The target was a viral winged helix-turn-helix transcription repressor: MSNNELQLTDLEQQVLEAFCELYCDFVINKGDPVPRRHIKGRCNLSNYKILKALKSLREKGLVKLVREYYEGDLEEEAFMMIGYRPTDKLEATELYKTIEKEVEKEIKEHFKLQ

The starting binder was an antibody Fv: VH: EVQLQESGPSLVKPSQTLSLTCSVTGDSVSRRDWSWIRKFPGNKLEYMGYIRSDGEAFYHPSLKSRISITRDTSKNQHYLQLSSVTTEDTATYYCANQYLDYWGEGTLVTVSA VL: DIVLTQSPATLSVTPGDSVSLSCRASQSIKTNLHWYQQKSHESPRLLIKYASALESGIPSRFSGSGSGTDFTLSINSVETEDFGMYFCQQSGRPPPTFGGGTKLEIK

Backbone model:
Amino acid sequence: MSNNELQLTDLEQQVLEAFCELYCDFVINKGDPVPRRHIKGRCNLSNYKILKALKSLREKGLVKLVREYYEGDLEEEAFMMIGYRPTDKLEATELYKTIEKEVEKEIKEHFKLQ
Amino acid sequence: EVQLQESGPSLVKPSQTLSLTCSVTGDSVSRRDWSWIRKFPGNKLEYMGYIRSDGEAFYHPSLKSRISITRDTSKNQHYLQLSSVTTEDTATYYCANQYLDYWGEGTLVTVSA
Amino acid sequence: DIVLTQSPATLSVTPGDSVSLSCRASQSIKTNLHWYQQKSHESPRLLIKYASALESGIPSRFSGSGSGTDFTLSINSVETEDFGMYFCQQSGRPPPTFGGGTKLEIK
């Protein structure tokens, strides 16, 4: 139902949901940009369709493409990470909040708060 | 660059409390989640638990009655306490960041009479 | 908890050989599988995130593949520095769990 507020096509819906699941993954990935190849691994869609959906999601202000420079301990270890982050608009949606809640519920069910 | 270093006693007697310190440089303990992991003899790894940036700690269910993870933000450190230890708690103990991509050097703790 | 089964337990090779290490999950974890290398007396080093994403500073001879329950770490033309333990780790369902490891040793 939250996706009706966003006016998403079926293609955009699939890609956005895959993105949110990857970005909201519990301990391991929170805070890193999600590259397109991870999204492709979760969607049975062509590269063209995924890129088209990501472009539309960017135009709708739901995701942003980022280029984040990483420095290692040595100069030759430096690299640029290119991927997607949620915007404040997406983080405010029921879709995003529902996925976050499900992750938190899993943590509380499988860890014990002391 | 985040760096982590474990410290504490290398020998603990059965029934005592194992206490370890993780000293963090290159990031603030109060801004991140921090994990403890141990490796048993025989190369079995166990995720023990973590402390969130807000100070709330989460523990593996098998350890819940014996484990405490705390922090001191003024010293930029977080701590592991494991009570009522037995020889089965002999392991190398690691602290790590929330993403498990930065690990301390590890410290071997032997539980022996 | 999700059980990760690594095979083989030990893999004896000559430098220059190409190898594949297997990790199988007890239930689907989608692509939430990560690979670590641990050499003697060192801490674990993250090689690959999310089944296939190579970490910064990791040589391109390392690659990962798989989704769901079956995952593979491949090393193309093993170098002497590659010998050691390899662990898979899942983040698909808390708590995080690790495989039992594969020891890569010189033949």
């Amino acid at each position: 139902m939250s996706n009706n507020e966003l006016q998403l096509t079926d293609l955009e819906q699939q890609v956005l949901e895959a993105f949110c699941e990857l970005y909201c993954d519990f301990v391991i990935n929170k805070g890193d940009p999600v590259p397109r190849r991870h999204i492709k691994g979760r969607c049975n869609l062509s590269n063209y369709k995924i890129l088209k959906a990501l472009k539309s999601l960017r135009e709708k202000g739901l995701v942003k493409l980022v280029r984040e420079y990483y420095e290692g301990d040595l100069e030759e270890e430096a690299f640029m990470m290119i991927g997607y982050r949620p915007t404040d608009k997406l983080e405010a949606t029921e879709l995003y909040k529902t996925i976050e809640k499900e992750v938190e519920k899993e943590i509380k069910e499988h860890f014990k708060l002391q | 660059e985040v760096q982590l270093q474990e410290s504490g006693p290398s020998l603990v007697k059965p029934s005592q409390t194992l206490s370890l310190t993780c000293s963090v440089t290159g990031d603030s303990v109060s801004r991140r989640d921090w994990s403890w992991i141990r490796k048993f003899p025989g190369n079995k790894l166990e995720y023990m638990g973590y402390i969130r940036s807000d100070g709330e700690a989460f523990y593996h269910p098998s350890l819940k009655s014996r484990i405490s993870i705390t922090r001191d933000t003024s010293k930029n450190q977080h701590y592991l306490q494991l009570s009522s230890v037995t020889t089965e708690d002999t392991a190398t103990y690691y602290c790590a960041n929330q993403y498990l991509d930065y690990w301390g050097e590890g410290t071997l703790v032997t539980v022996s009479a | 908890d999700i059980v990760l089964t690594q095979s083989p337990a030990t893999l004896s090779v000559t430098p220059g050989d190409s190898v594949s290490l297997s990790c199988r999950a007890s239930q689907s974890i989608k692509t939430n599988l990560h690979w670590y290398q641990q050499k003697s007396h060192e801490s674990p080093r993250l090689l690959i995130k999310y089944a296939s994403a190579l970490e910064s500073g990791i040589p391109s001879r390392f690659s990962g593949s798989g989704s769901g329950t079956d995952f593979t770490l491949s090393i193309n033309s093993v170098e002497t520095e590659d010998f050691g333990m390899y662990f898979c780790q899942q983040s698909g369902r808390p708590p995080p769990t690790f495989g039992g490891g594969t020891k890569l040793e010189i033949k």

HC and LC mark the binder's heavy and light chains, each numbered sequentially. At the start, HC CDR2, nearby framework and LC CDR3 gathered around the target's C-terminal end, especially Phe111. HC CDR3 met the target loop at Ile28 and Asn29, while LC CDR1 and CDR2 faced the target helix bearing His38 and Arg42. All structures and binding changes here were predicted, not measured.

## Mutant 1: LC Ala53Val

The edit under evaluation was LC Ala53Val, and it gave a looser predicted binder than the parent sequence, meaning the best design so far. The CDR2 alanine had grazed target Arg37 and His38. The mutant could not be placed reliably, so how valine sat in this parent stayed unclear.

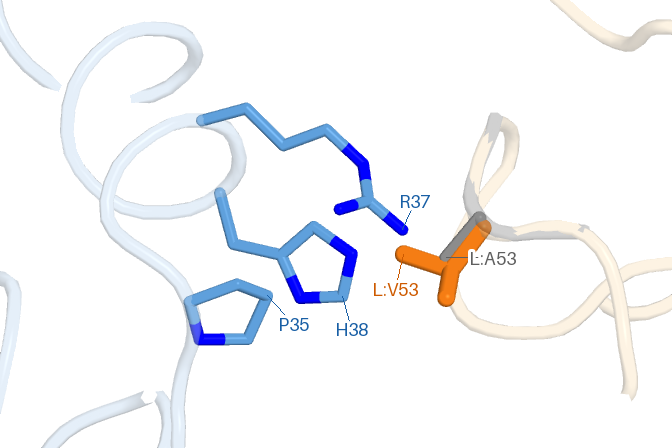
LC Ala53Val laid onto the parent's pose near target Pro35, Arg37 and His38, with the old side chain gray, the new one orange and target residues blue. Each close-up shows one of several predicted models, with close polar atoms joined by dashes; only those that persist from model to model count as bonds in the text.

## Mutant 2: HC Ala57Trp + HC Tyr99Met + LC Arg93Trp

Swapped into the parent sequence, HC Ala57Trp + HC Tyr99Met + LC Arg93Trp severely impaired predicted binding. HC Tyr99 had rested against target Ile28 and Asn29, LC Arg93 had paired with target Glu106, and HC Ala57 had skimmed the target's tail. No dependable structure emerged. A lost ring, a lost charge or added bulk could each have been responsible.

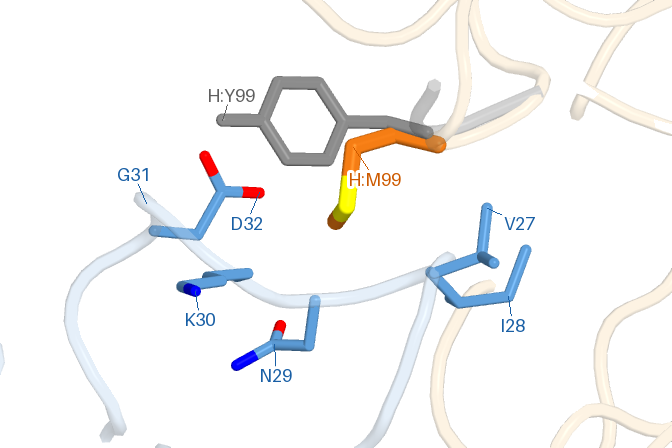
HC Tyr99Met laid onto the parent's pose beside target Val27 through Asp32.

## Mutant 3: HC Arg52Ile

Under HC Arg52Ile, the modelled interface became much weaker. This CDR2 arginine had formed a salt bridge with target Glu104. The mutant's placement was uncertain, but isoleucine offers neither charge nor side-chain hydrogen bonds, which plausibly mattered here.

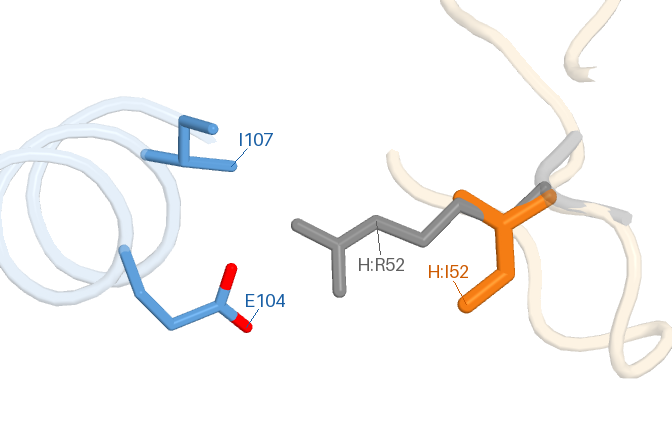
HC Arg52Ile overlaid on the parent's pose near target Glu104 and Ile107.

## Mutant 4: HC Arg52Lys

Where HC Arg52Lys was made, predicted affinity fell sharply. Lysine kept the charge that had paired with target Glu104, yet yielded no trustworthy complex. Taken with isoleucine, this suggested that arginine's reach or its flat, hydrogen-bonding guanidinium group mattered beyond charge alone.

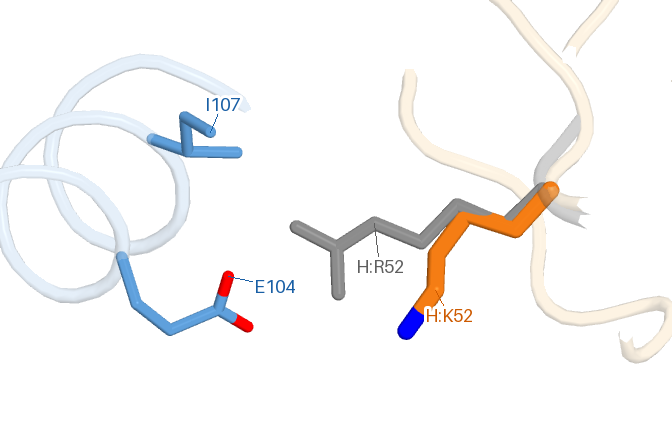
HC Arg52Lys overlaid on the parent's pose near target Glu104 and Ile107.

## Mutant 5: HC Tyr59Trp + LC Ser52Gly + LC Pro94Gln

Once HC Tyr59Trp + LC Ser52Gly + LC Pro94Gln was introduced, the Fv was predicted to bind far more loosely. HC Tyr59 had hydrogen-bonded to target Lys112 and Gln114, and LC Ser52 had no steady partner. LC Pro94 had nestled against target Glu106, Ile107, His110 and Phe111. A flexible, polar glutamine may have suited that patch poorly, but the new geometry was unresolved and no edit was tested alone.

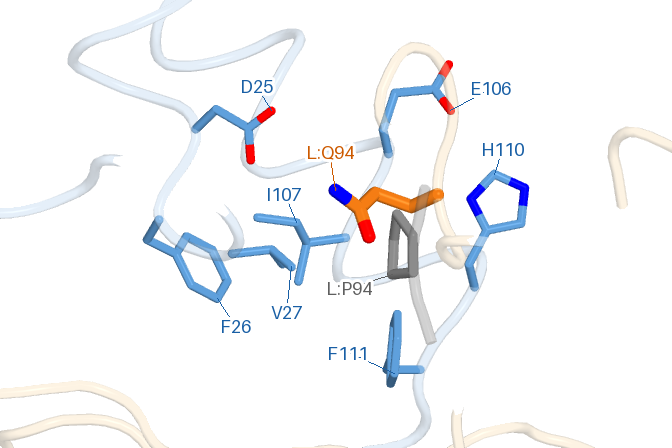
LC Pro94Gln with target residues including Phe26, Glu106, Ile107, His110 and Phe111.

## Mutant 6: LC Lys30Asn

LC Lys30Asn was evaluated next, and the result was a much looser computed binder than the parent sequence. The CDR1 lysine had bridged to target Glu21 while lying against target Arg42 despite their like charges. Shorter, neutral asparagine could not keep a salt bridge, a possible explanation, although its own contacts could not be established.

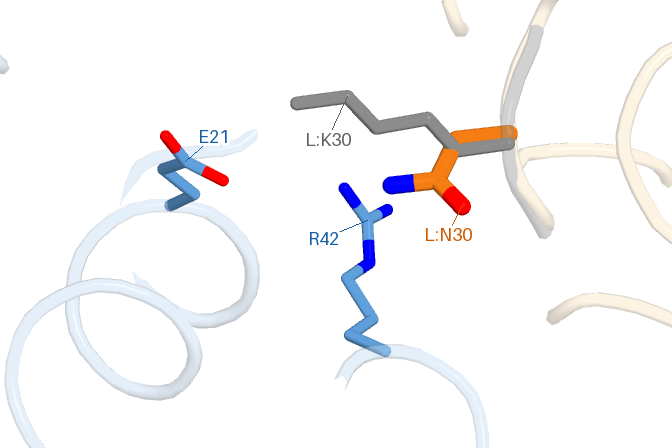
LC Lys30Asn laid onto the parent's pose with target Glu21 and Arg42.

## Mutant 7: HC Asp33Ser + HC Tyr59Arg + HC Gln98Gly

Placed in the parent sequence, HC Asp33Ser + HC Tyr59Arg + HC Gln98Gly boosted predicted binding, and all three edits were carried forward. HC Arg59 kept the backbone pairing with target Lys112 and the packing against Gln114, but traded a hydrogen bond to Gln114 for one to the Leu113 backbone. HC Ser33 in CDR1 and HC Gly98 in CDR3 only brushed the target loop around Ile28.

The pose also shifted, and the backbones of HC Ala57 and HC Ile69 gained hydrogen bonds to target Gln114. A better grip on the tail may explain the gain, though no single edit could be credited.

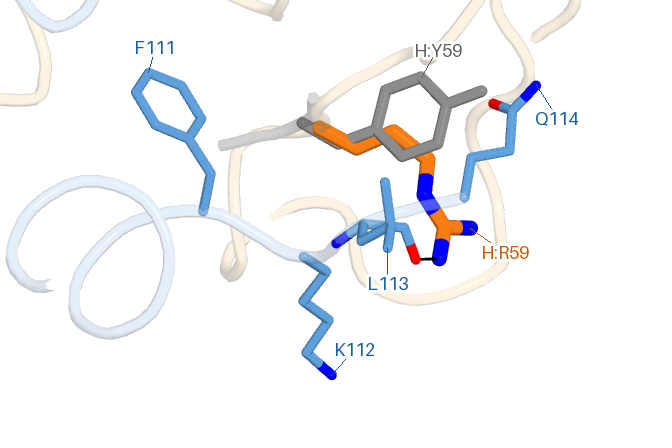
HC Tyr59Arg beside target Phe111 through Gln114, with the old binder laid onto the new pose.

## Mutant 8: LC Thr31Asn

Under LC Thr31Asn, the predicted interface became stronger, and the edit joined the parent sequence. The CDR1 threonine had hardly reached target Gly41 and Arg42. Asparagine hydrogen-bonded to both backbones and made a further hydrogen bond and packing contact with Arg42. Its amide, both donor and acceptor, seemed well matched to this part of the helix. Elsewhere, HC Arg31 gained a bond to the target Tyr69 backbone, while HC Arg52 lost its bridge to target Glu104, so that pairing was apparently dispensable here.

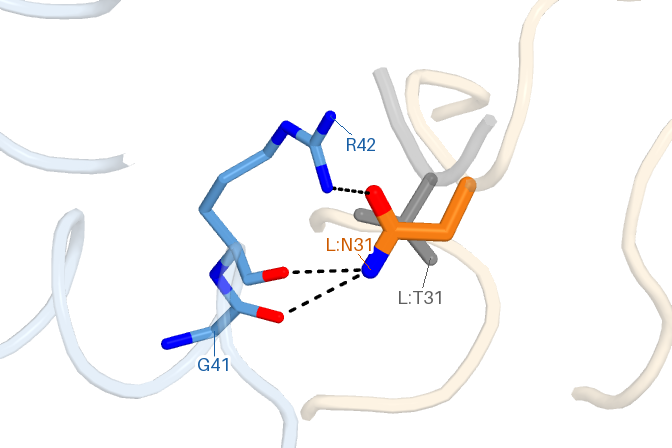
LC Thr31Asn with target Gly41 and Arg42.

## Mutant 9: LC Asn31Trp

Where LC Asn31Trp was made, computed affinity dropped steeply. Tryptophan leaned on target Gly41 but made none of asparagine's hydrogen bonds, and HC CDR1 lost polar contacts with target Asp32, Glu68 and Tyr69. A large ring appeared to be a poor substitute for a compact amide.

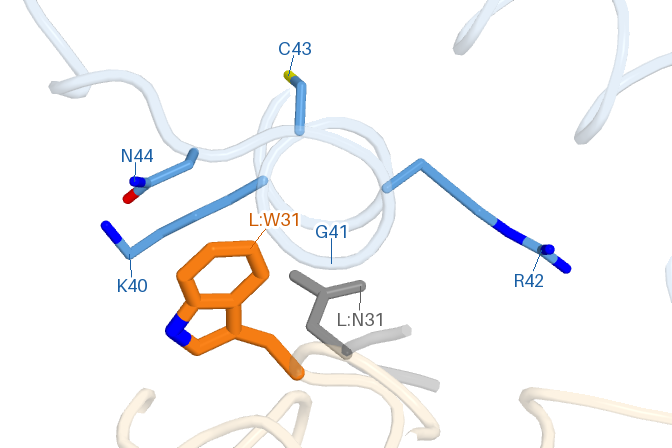
LC Asn31Trp beside target Lys40 through Asn44.

## Mutant 10: LC Glu55Tyr

Once LC Glu55Tyr was in place, the Fv was expected to bind much more loosely. The CDR2 glutamate had formed a salt bridge with target Arg37, which tyrosine merely grazed. LC Asn31 also lost a hydrogen bond to target Arg42. This basic helix probably favored an acidic partner.

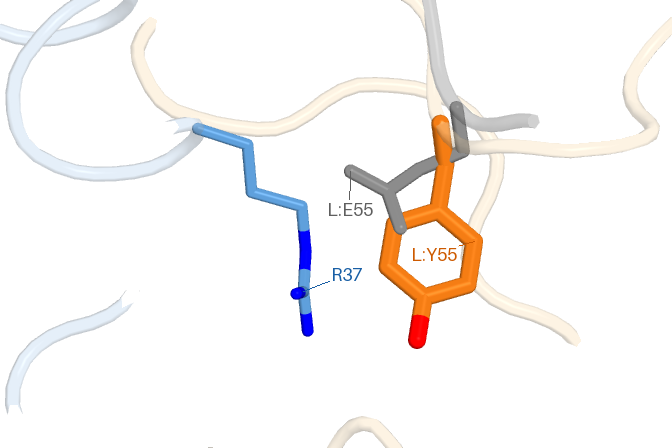
LC Glu55Tyr with target Arg37.

## Mutant 11: HC Asp27Thr + HC Tyr50Met + HC Ala57Ser

The combination evaluated was HC Asp27Thr + HC Tyr50Met + HC Ala57Ser, and it gave a far looser predicted binder than the parent sequence. HC Tyr50 had hydrogen-bonded to the target Phe26 backbone and pressed against Phe26, Val27 and Phe111, whereas methionine made only glancing contacts. HC Ser57 lost alanine's backbone pairing with target Gln114, and HC position 27 stayed peripheral. Both CDR2 losses looked costly, but their shares could not be separated.

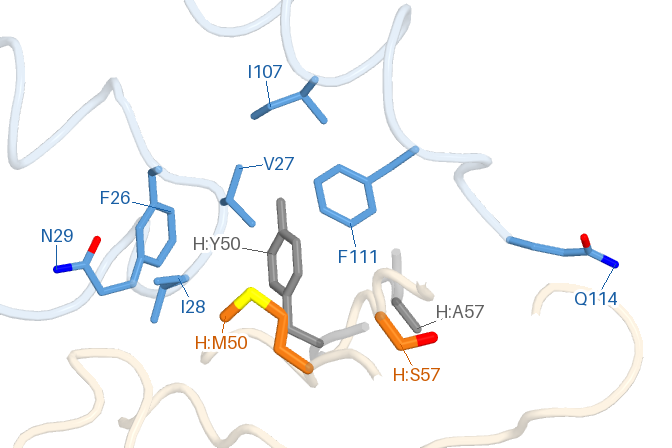
HC Tyr50Met + HC Ala57Ser with target residues including Phe26, Val27, Phe111 and Gln114.

## Mutant 12: HC Asp27Ile

Swapped into the parent sequence, HC Asp27Ile greatly impaired modelled binding. The CDR1 aspartate had only skimmed target Tyr70 and Met81. Isoleucine settled against Tyr70, and the bridge from HC Arg52 to target Glu104 returned. However, hydrogen bonds from HC Arg31 to target Tyr69 and from HC Asp101 to target His38 disappeared, perhaps outweighing those gains.

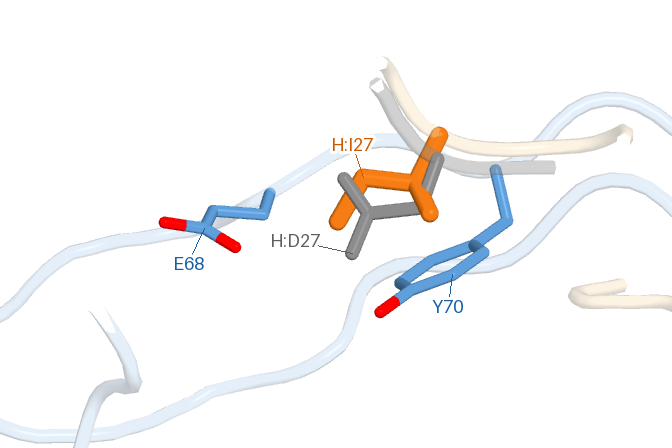
HC Asp27Ile near target Glu68 and Tyr70, with the old binder laid onto the new pose.

## Mutant 13: LC Pro96Leu

Under LC Pro96Leu, the computed interface became far weaker. This CDR3 proline had sat against target Phe26 and Val27, and the mutant found no convincing docking arrangement. Since leucine is also nonpolar, proline's compact shape or backbone restraint may have been what counted.

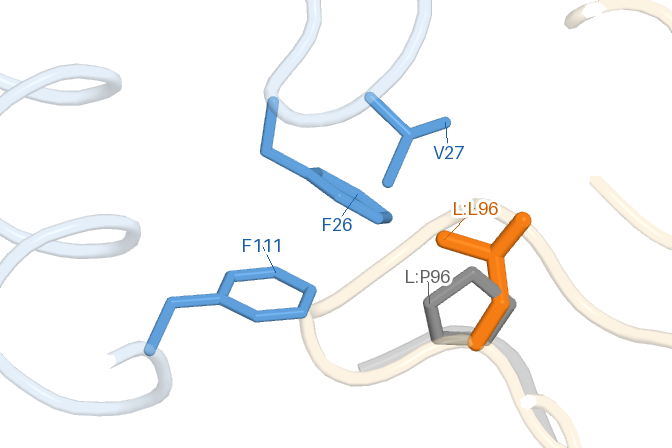
LC Pro96Leu laid onto the parent's pose near target Phe26, Val27 and Phe111.

## Mutant 14: LC Ala53Val

Where LC Ala53Val was made in the current parent sequence, predicted affinity climbed, and the edit was kept. Valine's extra methyl groups turned a faint touch on target Gly41 into packing, plausibly because glycine leaves room on a helix surface. HC Ser33 also gained contacts with target Val27, although HC Tyr50 stopped leaning on target Phe26. The same edit had hurt in mutant 1, when alanine faced target Arg37 and His38, so the intervening pose shift may have changed what fitted.

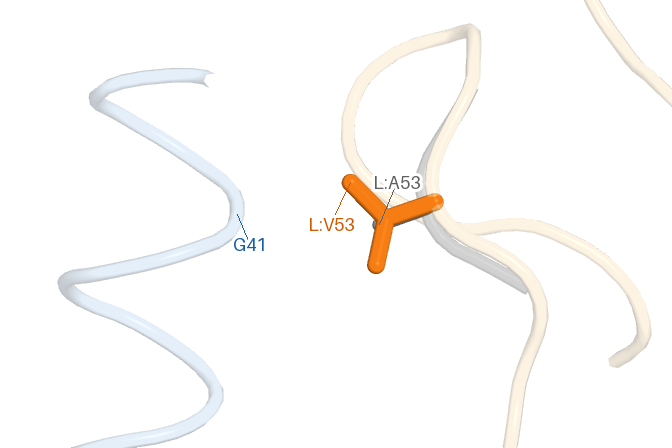
LC Ala53Val with target Gly41.

## Mutant 15: LC Pro96Ser

Once LC Pro96Ser was introduced, the Fv was predicted to bind far more loosely. Proline had rested on target Phe26, and the serine mutant could not be positioned with confidence. With both a small polar and a larger nonpolar replacement faring badly, the ring itself seemed important.

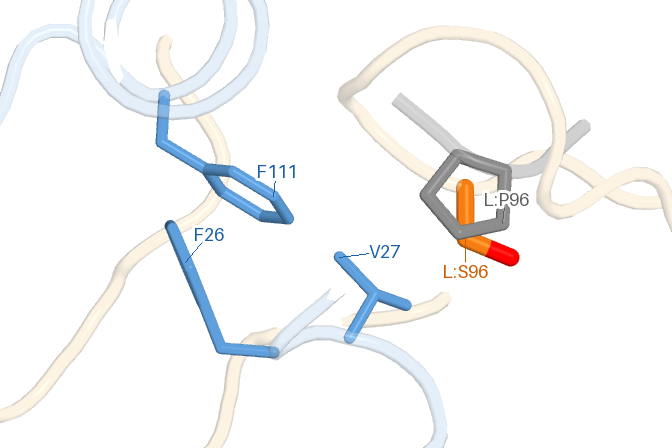
LC Pro96Ser with target Phe26, Val27 and Phe111.

## The resulting design and the target's preferences

The best design was mutant 14, carrying HC Asp33Ser + HC Tyr59Arg + HC Gln98Gly + LC Thr31Asn + LC Ala53Val. Its interface was confidently modelled, and its predicted binding was far better than at the start.

Its sequence was: VH: EVQLQESGPSLVKPSQTLSLTCSVTGDSVSRRSWSWIRKFPGNKLEYMGYIRSDGEAFRHPSLKSRISITRDTSKNQHYLQLSSVTTEDTATYYCANGYLDYWGEGTLVTVSA VL: DIVLTQSPATLSVTPGDSVSLSCRASQSIKNNLHWYQQKSHESPRLLIKYASVLESGIPSRFSGSGSGTDFTLSINSVETEDFGMYFCQQSGRPPPTFGGGTKLEIK

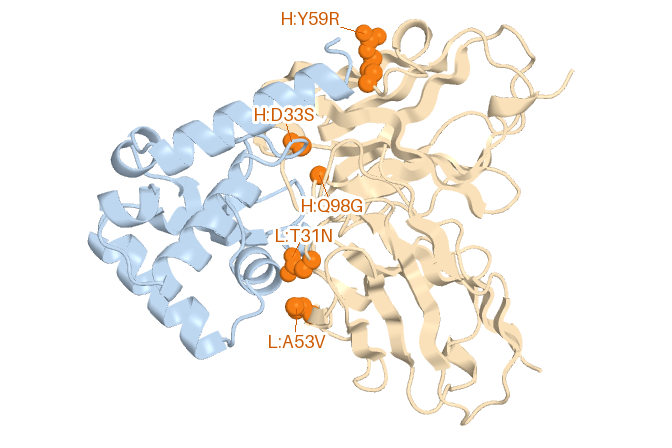
The final complex, with the target pale blue, the binder pale orange and the changed side chains as orange spheres.

Along the target's Arg37 to Arg42 helix, the predictions favored a small amide at LC 31, an acid at LC 55 and, in the shifted pose, valine at LC 53. Around target Phe26 and Phe111 they favored rings, most clearly LC Pro96, with LC Pro94 and HC Tyr50 tested only in combinations. The target's tail was held largely by backbone hydrogen bonds from HC 57 and HC 59, and arginine at HC 59 was favored together with small residues at HC 33 and HC 98.

The predictions also favored keeping HC Arg52, HC Asp27 and, at least in the starting pose, LC Lys30. They argued against replacing LC Pro96, treating lysine as equivalent to HC Arg52, or trading hydrogen bonds and salt bridges for hydrophobic bulk.